The starting design is an antibody Fv directed at sex-regulated protein janus-B (janB) from Drosophila pseudoobscura pseudoobscura. Every structure and binding effect described here is predicted by computation, not measured.

Target sequence: MKILNCFSLIGQCAKPILRTYTSPAADLLKLPRVDIKEGKLRYLLLSVYIHGETKHARTVVRGWNTDSHDDIYYKNVRAMEKLGLCTKCLGGGKMDNDESARKIKIHGSCKTFGAANHHKTKEILLSSSKYKNFNITVKK

Starting design: VH: EVQLVESGGGLVKPGGSLRLSCAASGFTFSDYSMSWVRQTPEKRLEWVAYISYGGSYTYFPDSVQGRFTISRDNAKNSLYLQMNSLRAEDTAVYYCTRDEWGDWYGFDYWGQGTTVTVSS VL: DIVMTQTPLSLSVTPGQPASISCKSSQSLLDSDGKTYLNWYLQKPGQSPQLLIYEVSNRFSGVPDRFSGSGSGTDFTLKISRVEAEDVGVYYCMQGTHFPWTFGGGTKVEIK

The predicted pose of the binder on its target:
């Protein structure tokens, strides 16, 4: 699934000419590092990169109100493929994001991809303008 | 020790409204999500409302969605359930419950319950 | 909604003898995080429910070791190795994997 989707970007039969005005490198730099909902979330820590250029990957946090971590993964894989980008999952977990309390609680794991490095996730959240002043707790 | 004390139950006619309260003590209330669970006369248990520890999000089953609202006042260590458009099937004992964050324990502590009777 | 089916509906046990209660769910309770959110509660006569077992097999604080839980997927069991008089009441299973969270119908345990 993951590798095949990345390699299929070159073999497309038809697509809008207008897509040629944006490059994967520009799209990678513009990706939000954090995209999480409010609520009880499943989240993934994802490495996103230009096909064949894994050494310059960008690590992003994606959290959504779904019943499965796999739904988050495939949604992001499809979105990144449209931009000419590949995705590798670095693990997952859960978040309780209560924005009125300015608190995020990070815990748990993902069966398919294992537990993310939750301390790395906390660092990324604190680097964002929206979450930099939140109280972010990791449960081991 | 964790204590949850419900109040506000009573007799109400169908279509009426009632507001339940839950007073919490023995723990840091603002660190915990809270729920209401009801027990019917047939002794069936049904979860009916959830609120996050800061109050920014809530969840309800379809049976009460749009009719019940849940709120909290962390300064007063209090949880509330506003029940509108009450029906006979809402007759139950209503329990205030605490929900642990992180590795979920489910509803770990329960109050004594308050009785709501909806009849004509 | 996930239907939780408990058997038997009632159980009459001689003190000191074992008891076993079954809970079956209409769908797998395995979460995408690899955990199974199946809990057991006891409601003693005249009291509110109390948590006994969380995540299939973990005893909550203060719960005696004569209580044990097991199972996976859709099939779960609560066992009491030696029933004592204080164990009488109604036992409920509950699933927390799928929204909305749902309970089993209960199993009444009595001493004969």
């Amino acid at each position: 699934m993951k590798i095949l989707n990345c390699f299929s970007l070159i073999g497309q039969c038809a697509k809008p000419i207008l897509r040629t005005y944006t490059s994967p490198a520009a799209d990678l730099l513009k990706l939000p590092r954090v995209d999480i909902k409010e609520g009880k979330l499943r989240y993934l820590l994802l490495s996103v990169y230009i096909h064949g250029e894994t050494k310059h990957a960008r690590t992003v946090v994606r959290g959504w109100n779904t019943d499965s971590h796999d739904d988050i993964y495939y949604k992001n894989v499809r979105a990144m493929e449209k931009l000419g980008l590949c995705t590798k999952c670095l693990g997952g977990g859960k978040m309780d994001n209560d924005e009125s309390a300015r608190k995020i609680k990070i815990h748990g794991s993902c069966k398919t991809f294992g537990a993310a490095n939750h301390h790395k996730t906390k660092e990324i959240l604190l680097s964002s303008s929206k979450y930099k002043n939140f109280n972010i707790t990791v449960k081991k | 020790e964790v204590q949850l004390v419900e109040s506000g139950g009573g007799l109400v006619k169908p279509g009426g409204s009632l507001r339940l309260s839950c007073a919490a003590s023995g723990f840091t209330f603002s660190d915990y999500s809270m729920s209401w669970v009801r027990q019917t006369p047939e002794k069936r248990l049904e979860w009916v409302a959830y609120i996050s520890y800061g109050g920014s999000y809530t969840y309800f089953p379809d049976s009460v969605q749009g009719r019940f609202t849940i709120s909290r006042d962390n300064a007063k260590n209090s949880l509330y359930l506003q029940m509108n458009s009450l029906r006979a099937e809402d007759t139950a004992v209503y329990y205030c419950t605490r929900d642990e964050w992180g590795d979920w324990y489910g509803f770990d502590y329960w109050g004594q319950g308050t009785t709501v009777t909806v009849s004509s | 909604d996930i239907v939780m089916t408990q058997t038997p509906l009632s159980l009459s046990v001689t003190p000191g003898q074992p008891a076993s209660i079954s809970c079956k769910s209409s769908q797998s309770l395995l979460d995408s995080d690899g955990k199974t959110y199946l809990n057991w509660y006891l409601q003693k006569p005249g009291q509110s429910p109390q948590l006994l077992i969380y995540e299939v097999s973990n005893r909550f604080s203060g719960v005696p070791d004569r209580f044990s839980g097991s199972g996976s997927g859709t099939d779960f069991t609560l066992k009491i190795s030696r029933v004592e008089a204080e164990d009488v009441g109604v036992y409920y299973c509950m699933q927390g994997t799928h929204f909305p969270w749902t309970f089993g119908g209960g199993t009444k345990v009595e001493i004969k």

HC and LC mark the antibody's heavy and light chains, each numbered sequentially. CDR-H2 sits against target Asp96 to Lys105, with several hydrogen bonds converging on target Asp98. CDR-L1 brings aspartates to target Arg42 and Lys94, while HC tyrosines rest against target Lys40. Each candidate is made from, and compared with, the parent sequence: the best design so far.

## Candidate 1: LC 30 and 32

Changing LC Leu30 to Tyr and LC Ser32 to Trp is disfavored by the calculation. In the parent sequence, the leucine leans on target Lys111, and the serine hydrogen-bonds to target Arg42, His69 and the Lys111 backbone. The candidate cannot be placed reliably. Tryptophan may be too large for the serine's polar niche, although either change could be responsible.

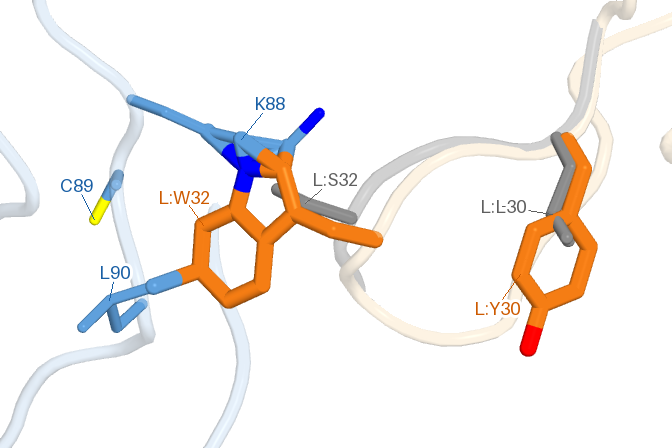
LC Ser32 to Trp and Leu30 to Tyr, with the old binder overlaid on the new pose, old side chains gray, new ones orange, and target Lys88, Cys89 and Leu90 blue. Only one of the repeated predictions is pictured each time, with dashes for its possible hydrogen bonds; the text goes by what most predictions agree on, which may be fewer bonds.

## Candidate 2: HC 54

With HC Gly54 changed to His, the design ranks lower. The glycine backbone hydrogen-bonds to target Asp98 and Ser100, whereas the histidine variant has no dependable pose. A large side chain plausibly disturbs this turn.

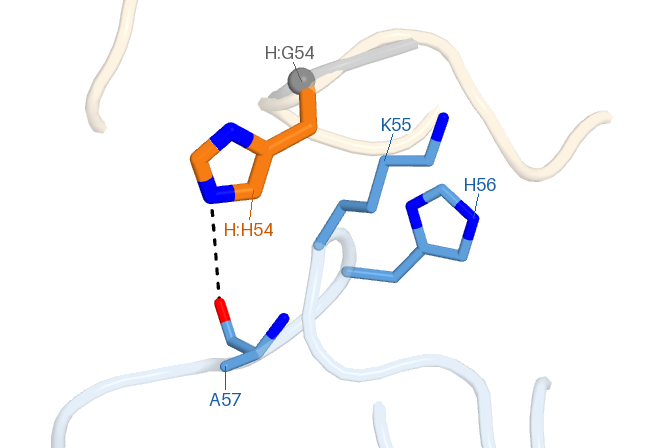
HC Gly54 to His, overlaid in the new pose, with target Lys55, His56 and Ala57.

## Candidate 3: HC 105, LC 99 and 101

Together, HC Tyr105 to Glu, LC Phe99 to Trp and LC Trp101 to Tyr are predicted to boost binding greatly. Neither HC Tyr105 nor LC Phe99 holds a lasting contact, but their replacements both reach target Lys40: the glutamate forms a salt bridge and the tryptophan lies against it. LC 101 only grazes that lysine, before and after.

Lysine has a charged tip on a hydrocarbon stem, so an acid and a ring probably suit it well, though their shares cannot be separated. All three changes carry forward.

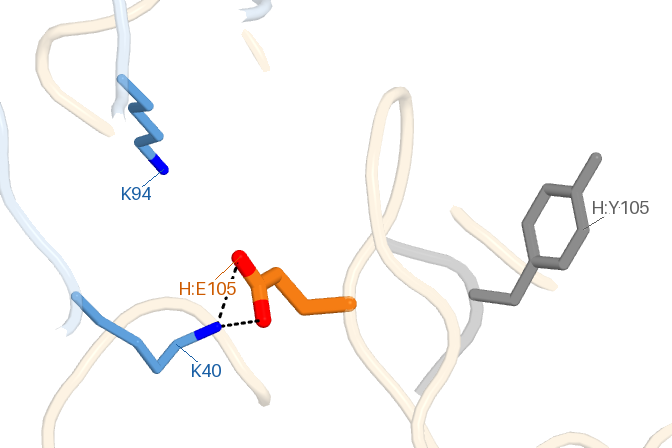
HC Tyr105 to Glu, overlaid in the new pose, with target Lys40 and Lys94.

## Candidate 4: HC 104, LC 99

HC Trp104 to Tyr with LC Trp99 to Phe is computed to be strongly unfavorable. The pair shrinks the ring beside target Lys40, and the pose becomes uncertain. HC Trp104 has no stable target contact but might support CDR-H3, so the loss cannot be pinned on LC 99.

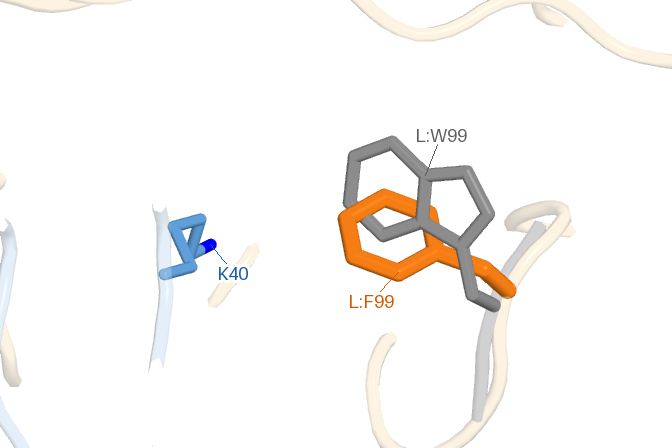
LC Trp99 to Phe, with target Lys40.

## Candidate 5: HC 31, 53 and 54, LC 33

This candidate combines HC Asp31 to Ser, HC Tyr53 to Arg, HC Gly54 to Lys and LC Asp33 to Leu, and it ranks far lower. It gives up the aspartates' salt bridges to target Lys103 and Lys94, along with the tyrosine's broad contact from target Asp96 to Lys105. No trustworthy pose emerges. Removing acids and adding positive charge near these lysines probably spoils the charge match.

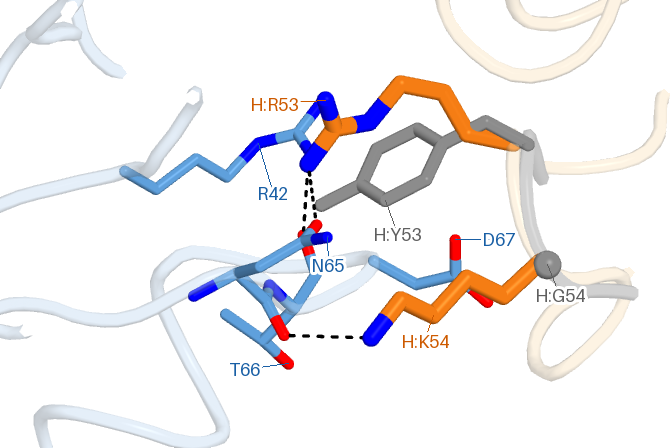
HC Tyr53 to Arg and Gly54 to Lys, overlaid in the new pose, with target Arg42, Asn65, Thr66 and Asp67.

## Candidate 6: HC 31, 57, 59 and 102, LC 34

HC Asp31 to Glu, HC Tyr57 to Asn, HC Tyr59 to Phe, HC Gly102 to Tyr and LC Gly34 to Ala give a design far inferior by the score. In the parent sequence, both tyrosines touch target Lys40, and HC Tyr59 hydrogen-bonds to its backbone, which a phenylalanine side chain cannot do. HC Asp31 pairs with target Lys103, and the HC Gly102 backbone bonds to target His107. With the new placement unreliable, the cause remains open.

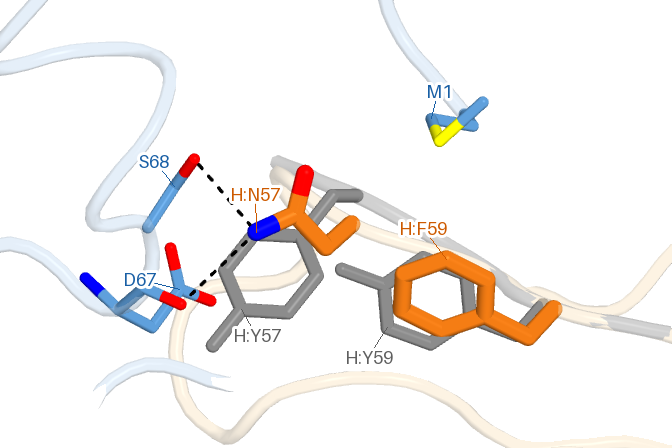
HC Tyr57 to Asn and Tyr59 to Phe, overlaid in the new pose, with target Met1, Asp67 and Ser68.

## Candidate 7: HC 97, 99 and 106, LC 99 and 101

The set of HC Thr97 to Ala, HC Asp99 to Tyr, HC Gly106 to Ala, LC Trp99 to Phe and LC Tyr101 to Trp is favored by the calculation. HC Tyr99 gains a hydrogen bond to target Lys40, and both restored LC rings now press against that lysine. Neither alanine engages the target, but HC Trp101 newly meets target Lys94 and Met95, and HC Tyr57 bonds to target Asp96. The loops may have settled into a closer fit. This becomes the parent sequence.

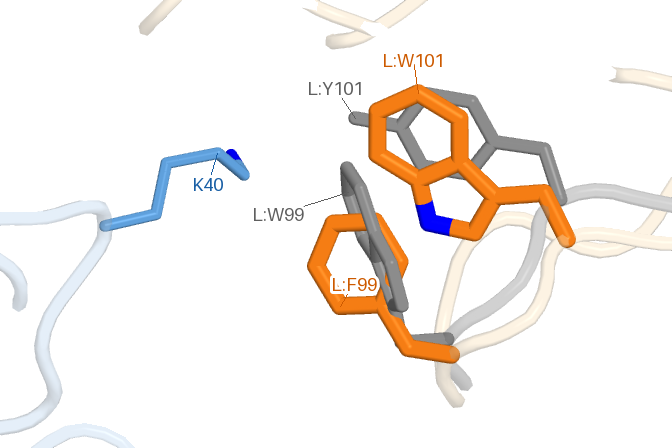
LC Trp99 to Phe and Tyr101 to Trp, with target Lys40.

## Candidate 8: HC 103, LC 99

Changing HC Asp103 to Glu and LC Phe99 to Tyr leaves the ranking about level. The acid loses a marginal contact with target Lys139, and the ring now only brushes target Lys40. These conservative changes seem tolerated, but neither is kept.

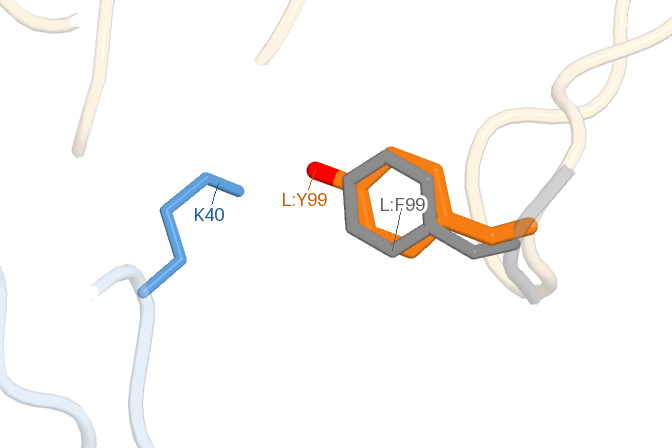
LC Phe99 to Tyr, with target Lys40.

## Candidate 9: LC 31

LC Asp31 to Gln is predicted to diminish binding sharply. Aspartate forms salt bridges with target Arg42 and Lys94. Glutamine still hydrogen-bonds to both, but it is neutral, and a new bridge from HC Glu105 to target Lys94 does not compensate. This single change suggests that the site needs negative charge as well as polarity.

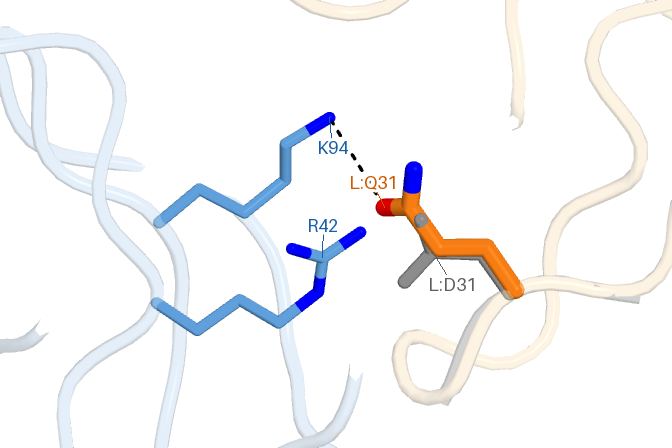
LC Asp31 to Gln, with target Arg42 and Lys94.

## Candidate 10: LC 96 and 97

With LC Gly96 to Ser and LC Thr97 to Glu, the design ranks higher. Threonine scarcely reaches target Arg42, while the longer, charged glutamate forms a salt bridge with it. LC 96 makes no lasting contact in either form, so the bridge is the likelier contributor. Both changes are kept, despite the loss of the hydrogen bond from HC Tyr99 to target Lys40.

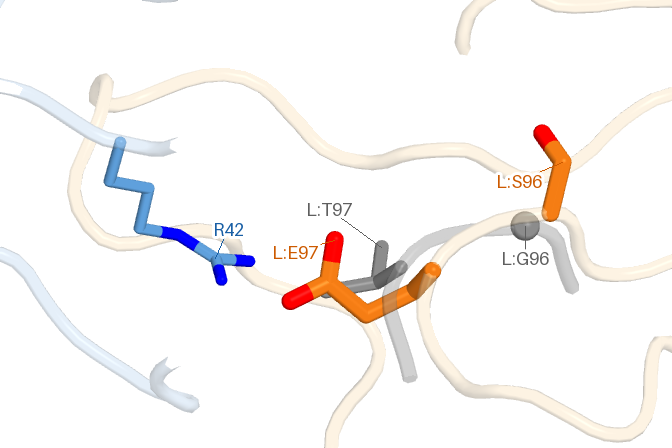
LC Thr97 to Glu and Gly96 to Ser, with target Arg42.

## Candidate 11: LC 94, 96 and 97

LC Met94 to Trp, LC Ser96 to Gly and LC Glu97 to Thr are heavily disfavored by the calculation. The bridge from LC 97 to target Arg42 disappears, as does one between HC Asp103 and target Lys139. LC 94 stays clear of the target, but tryptophan's bulk might distort neighboring loops.

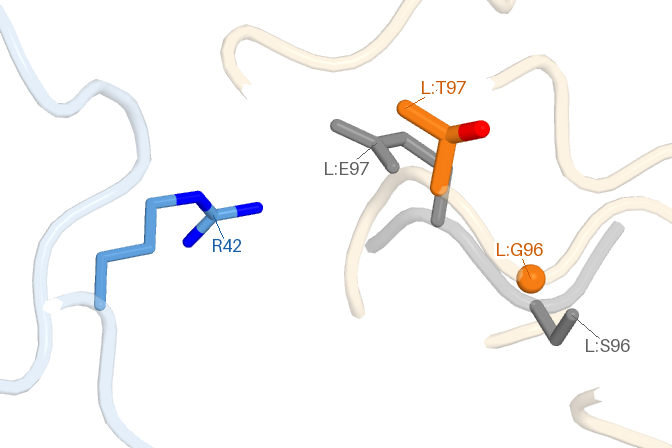
LC Glu97 to Thr and Ser96 to Gly, with target Arg42.

## Candidate 12: LC 96 and 97

Pairing LC Ser96 to Ala with LC Glu97 to Thr is computed to be unfavorable. The bridge to target Arg42 again dwindles to a glancing contact, this time with LC Met94 intact. That strengthens the case for glutamate, though LC 96 also differs.

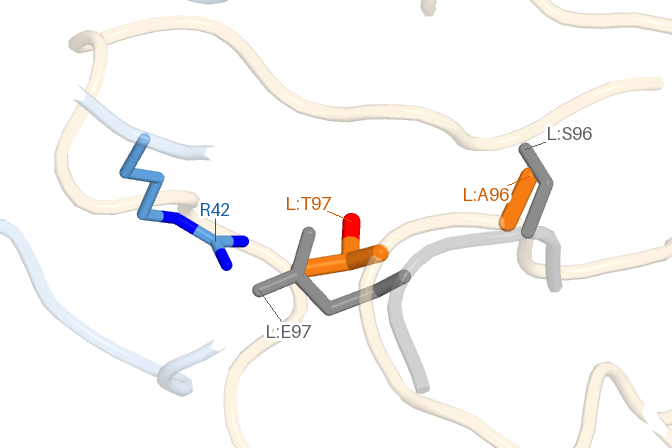
LC Glu97 to Thr and Ser96 to Ala, with target Arg42.

## Candidate 13: LC 35 and 98

LC Lys35 to Arg plus LC His98 to Arg is superior by the score. Histidine hardly contacts target Asp67, but LC Arg98 lies against it and forms a salt bridge. LC Arg35 gains only a faint contact with target His107. Arginine's reach and dependable charge at LC 98 are the more plausible explanation, and both changes enter the parent sequence.

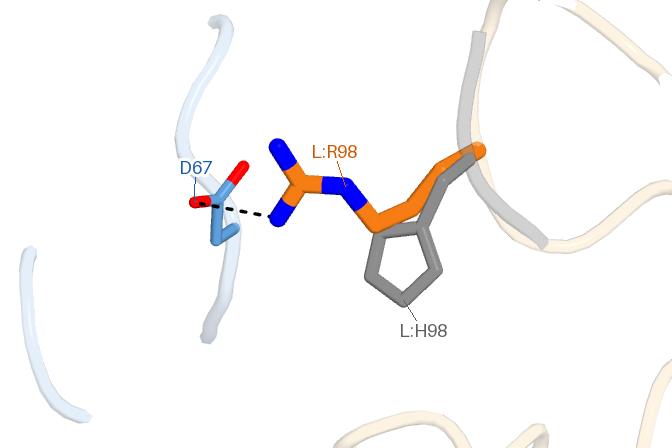
LC His98 to Arg, with target Asp67.

## Candidate 14: HC 56

Changing HC Ser56 to Asn makes the design rank much lower. Serine nestles against target Asp98 and Ser100, hydrogen-bonding to both and to target Glu38. The asparagine variant finds no convincing pose, which suggests that even a modestly larger polar group fits this network poorly.

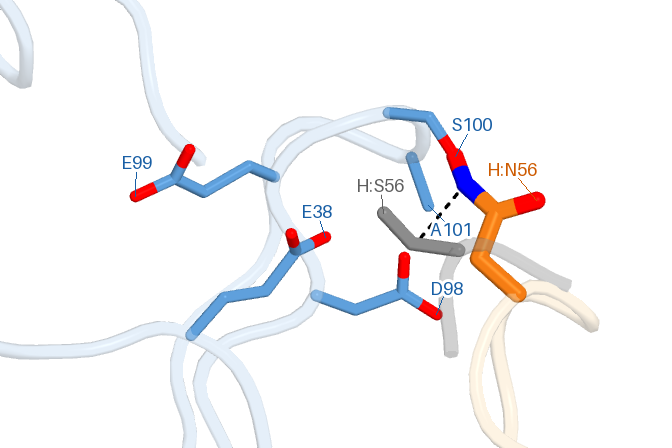
HC Ser56 to Asn, with target Glu38, Asp98, Glu99, Ser100 and Ala101.

## The resulting design

Candidate 13 is the best overall and ranks far above the start, with a confidently predicted interface. It carries HC Ala97, Tyr99, Glu105 and Ala106, plus LC Arg35, Ser96, Glu97 and Arg98.

Final design: VH: EVQLVESGGGLVKPGGSLRLSCAASGFTFSDYSMSWVRQTPEKRLEWVAYISYGGSYTYFPDSVQGRFTISRDNAKNSLYLQMNSLRAEDTAVYYCARYEWGDWEAFDYWGQGTTVTVSS VL: DIVMTQTPLSLSVTPGQPASISCKSSQSLLDSDGRTYLNWYLQKPGQSPQLLIYEVSNRFSGVPDRFSGSGSGTDFTLKISRVEAEDVGVYYCMQSERFPWTFGGGTKVEIK

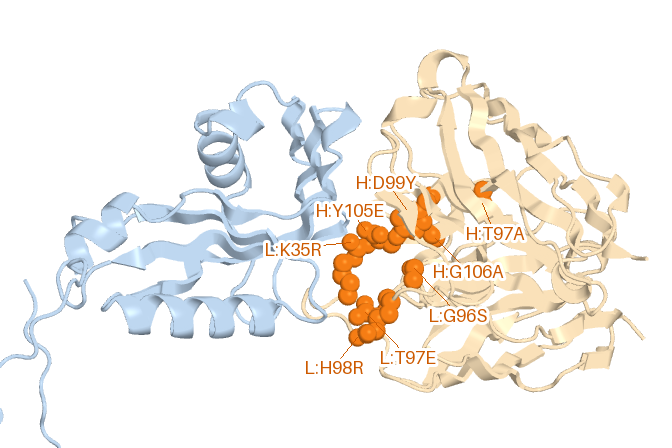
The final complex, with the target pale blue, the binder pale orange and side chains that differ from the start as orange spheres.

Against janB, the predictions favor acids facing the target's basic residues: LC Asp31 at Arg42 and Lys94, LC Asp33 at Lys94, LC Glu97 at Arg42, HC Glu105 at Lys40, HC Asp31 at Lys103, and HC Glu100 and Asp103 at Lys139. Of these, only LC Asp31 is tested alone. Target Asp67 appears to prefer the opposite charge, supplied by LC Arg98.

The favored designs also keep aromatic surfaces at HC Tyr53, Tyr57 and Trp101, and a ring at LC 99, whose exact identity seems less important. They retain small residues where hydrogen bonds are closely spaced, at HC Gly54, HC Ser56 and LC Ser32. The calculations argue against enlarging those positions, neutralizing LC Asp31, or adding positive charge near the target's lysines.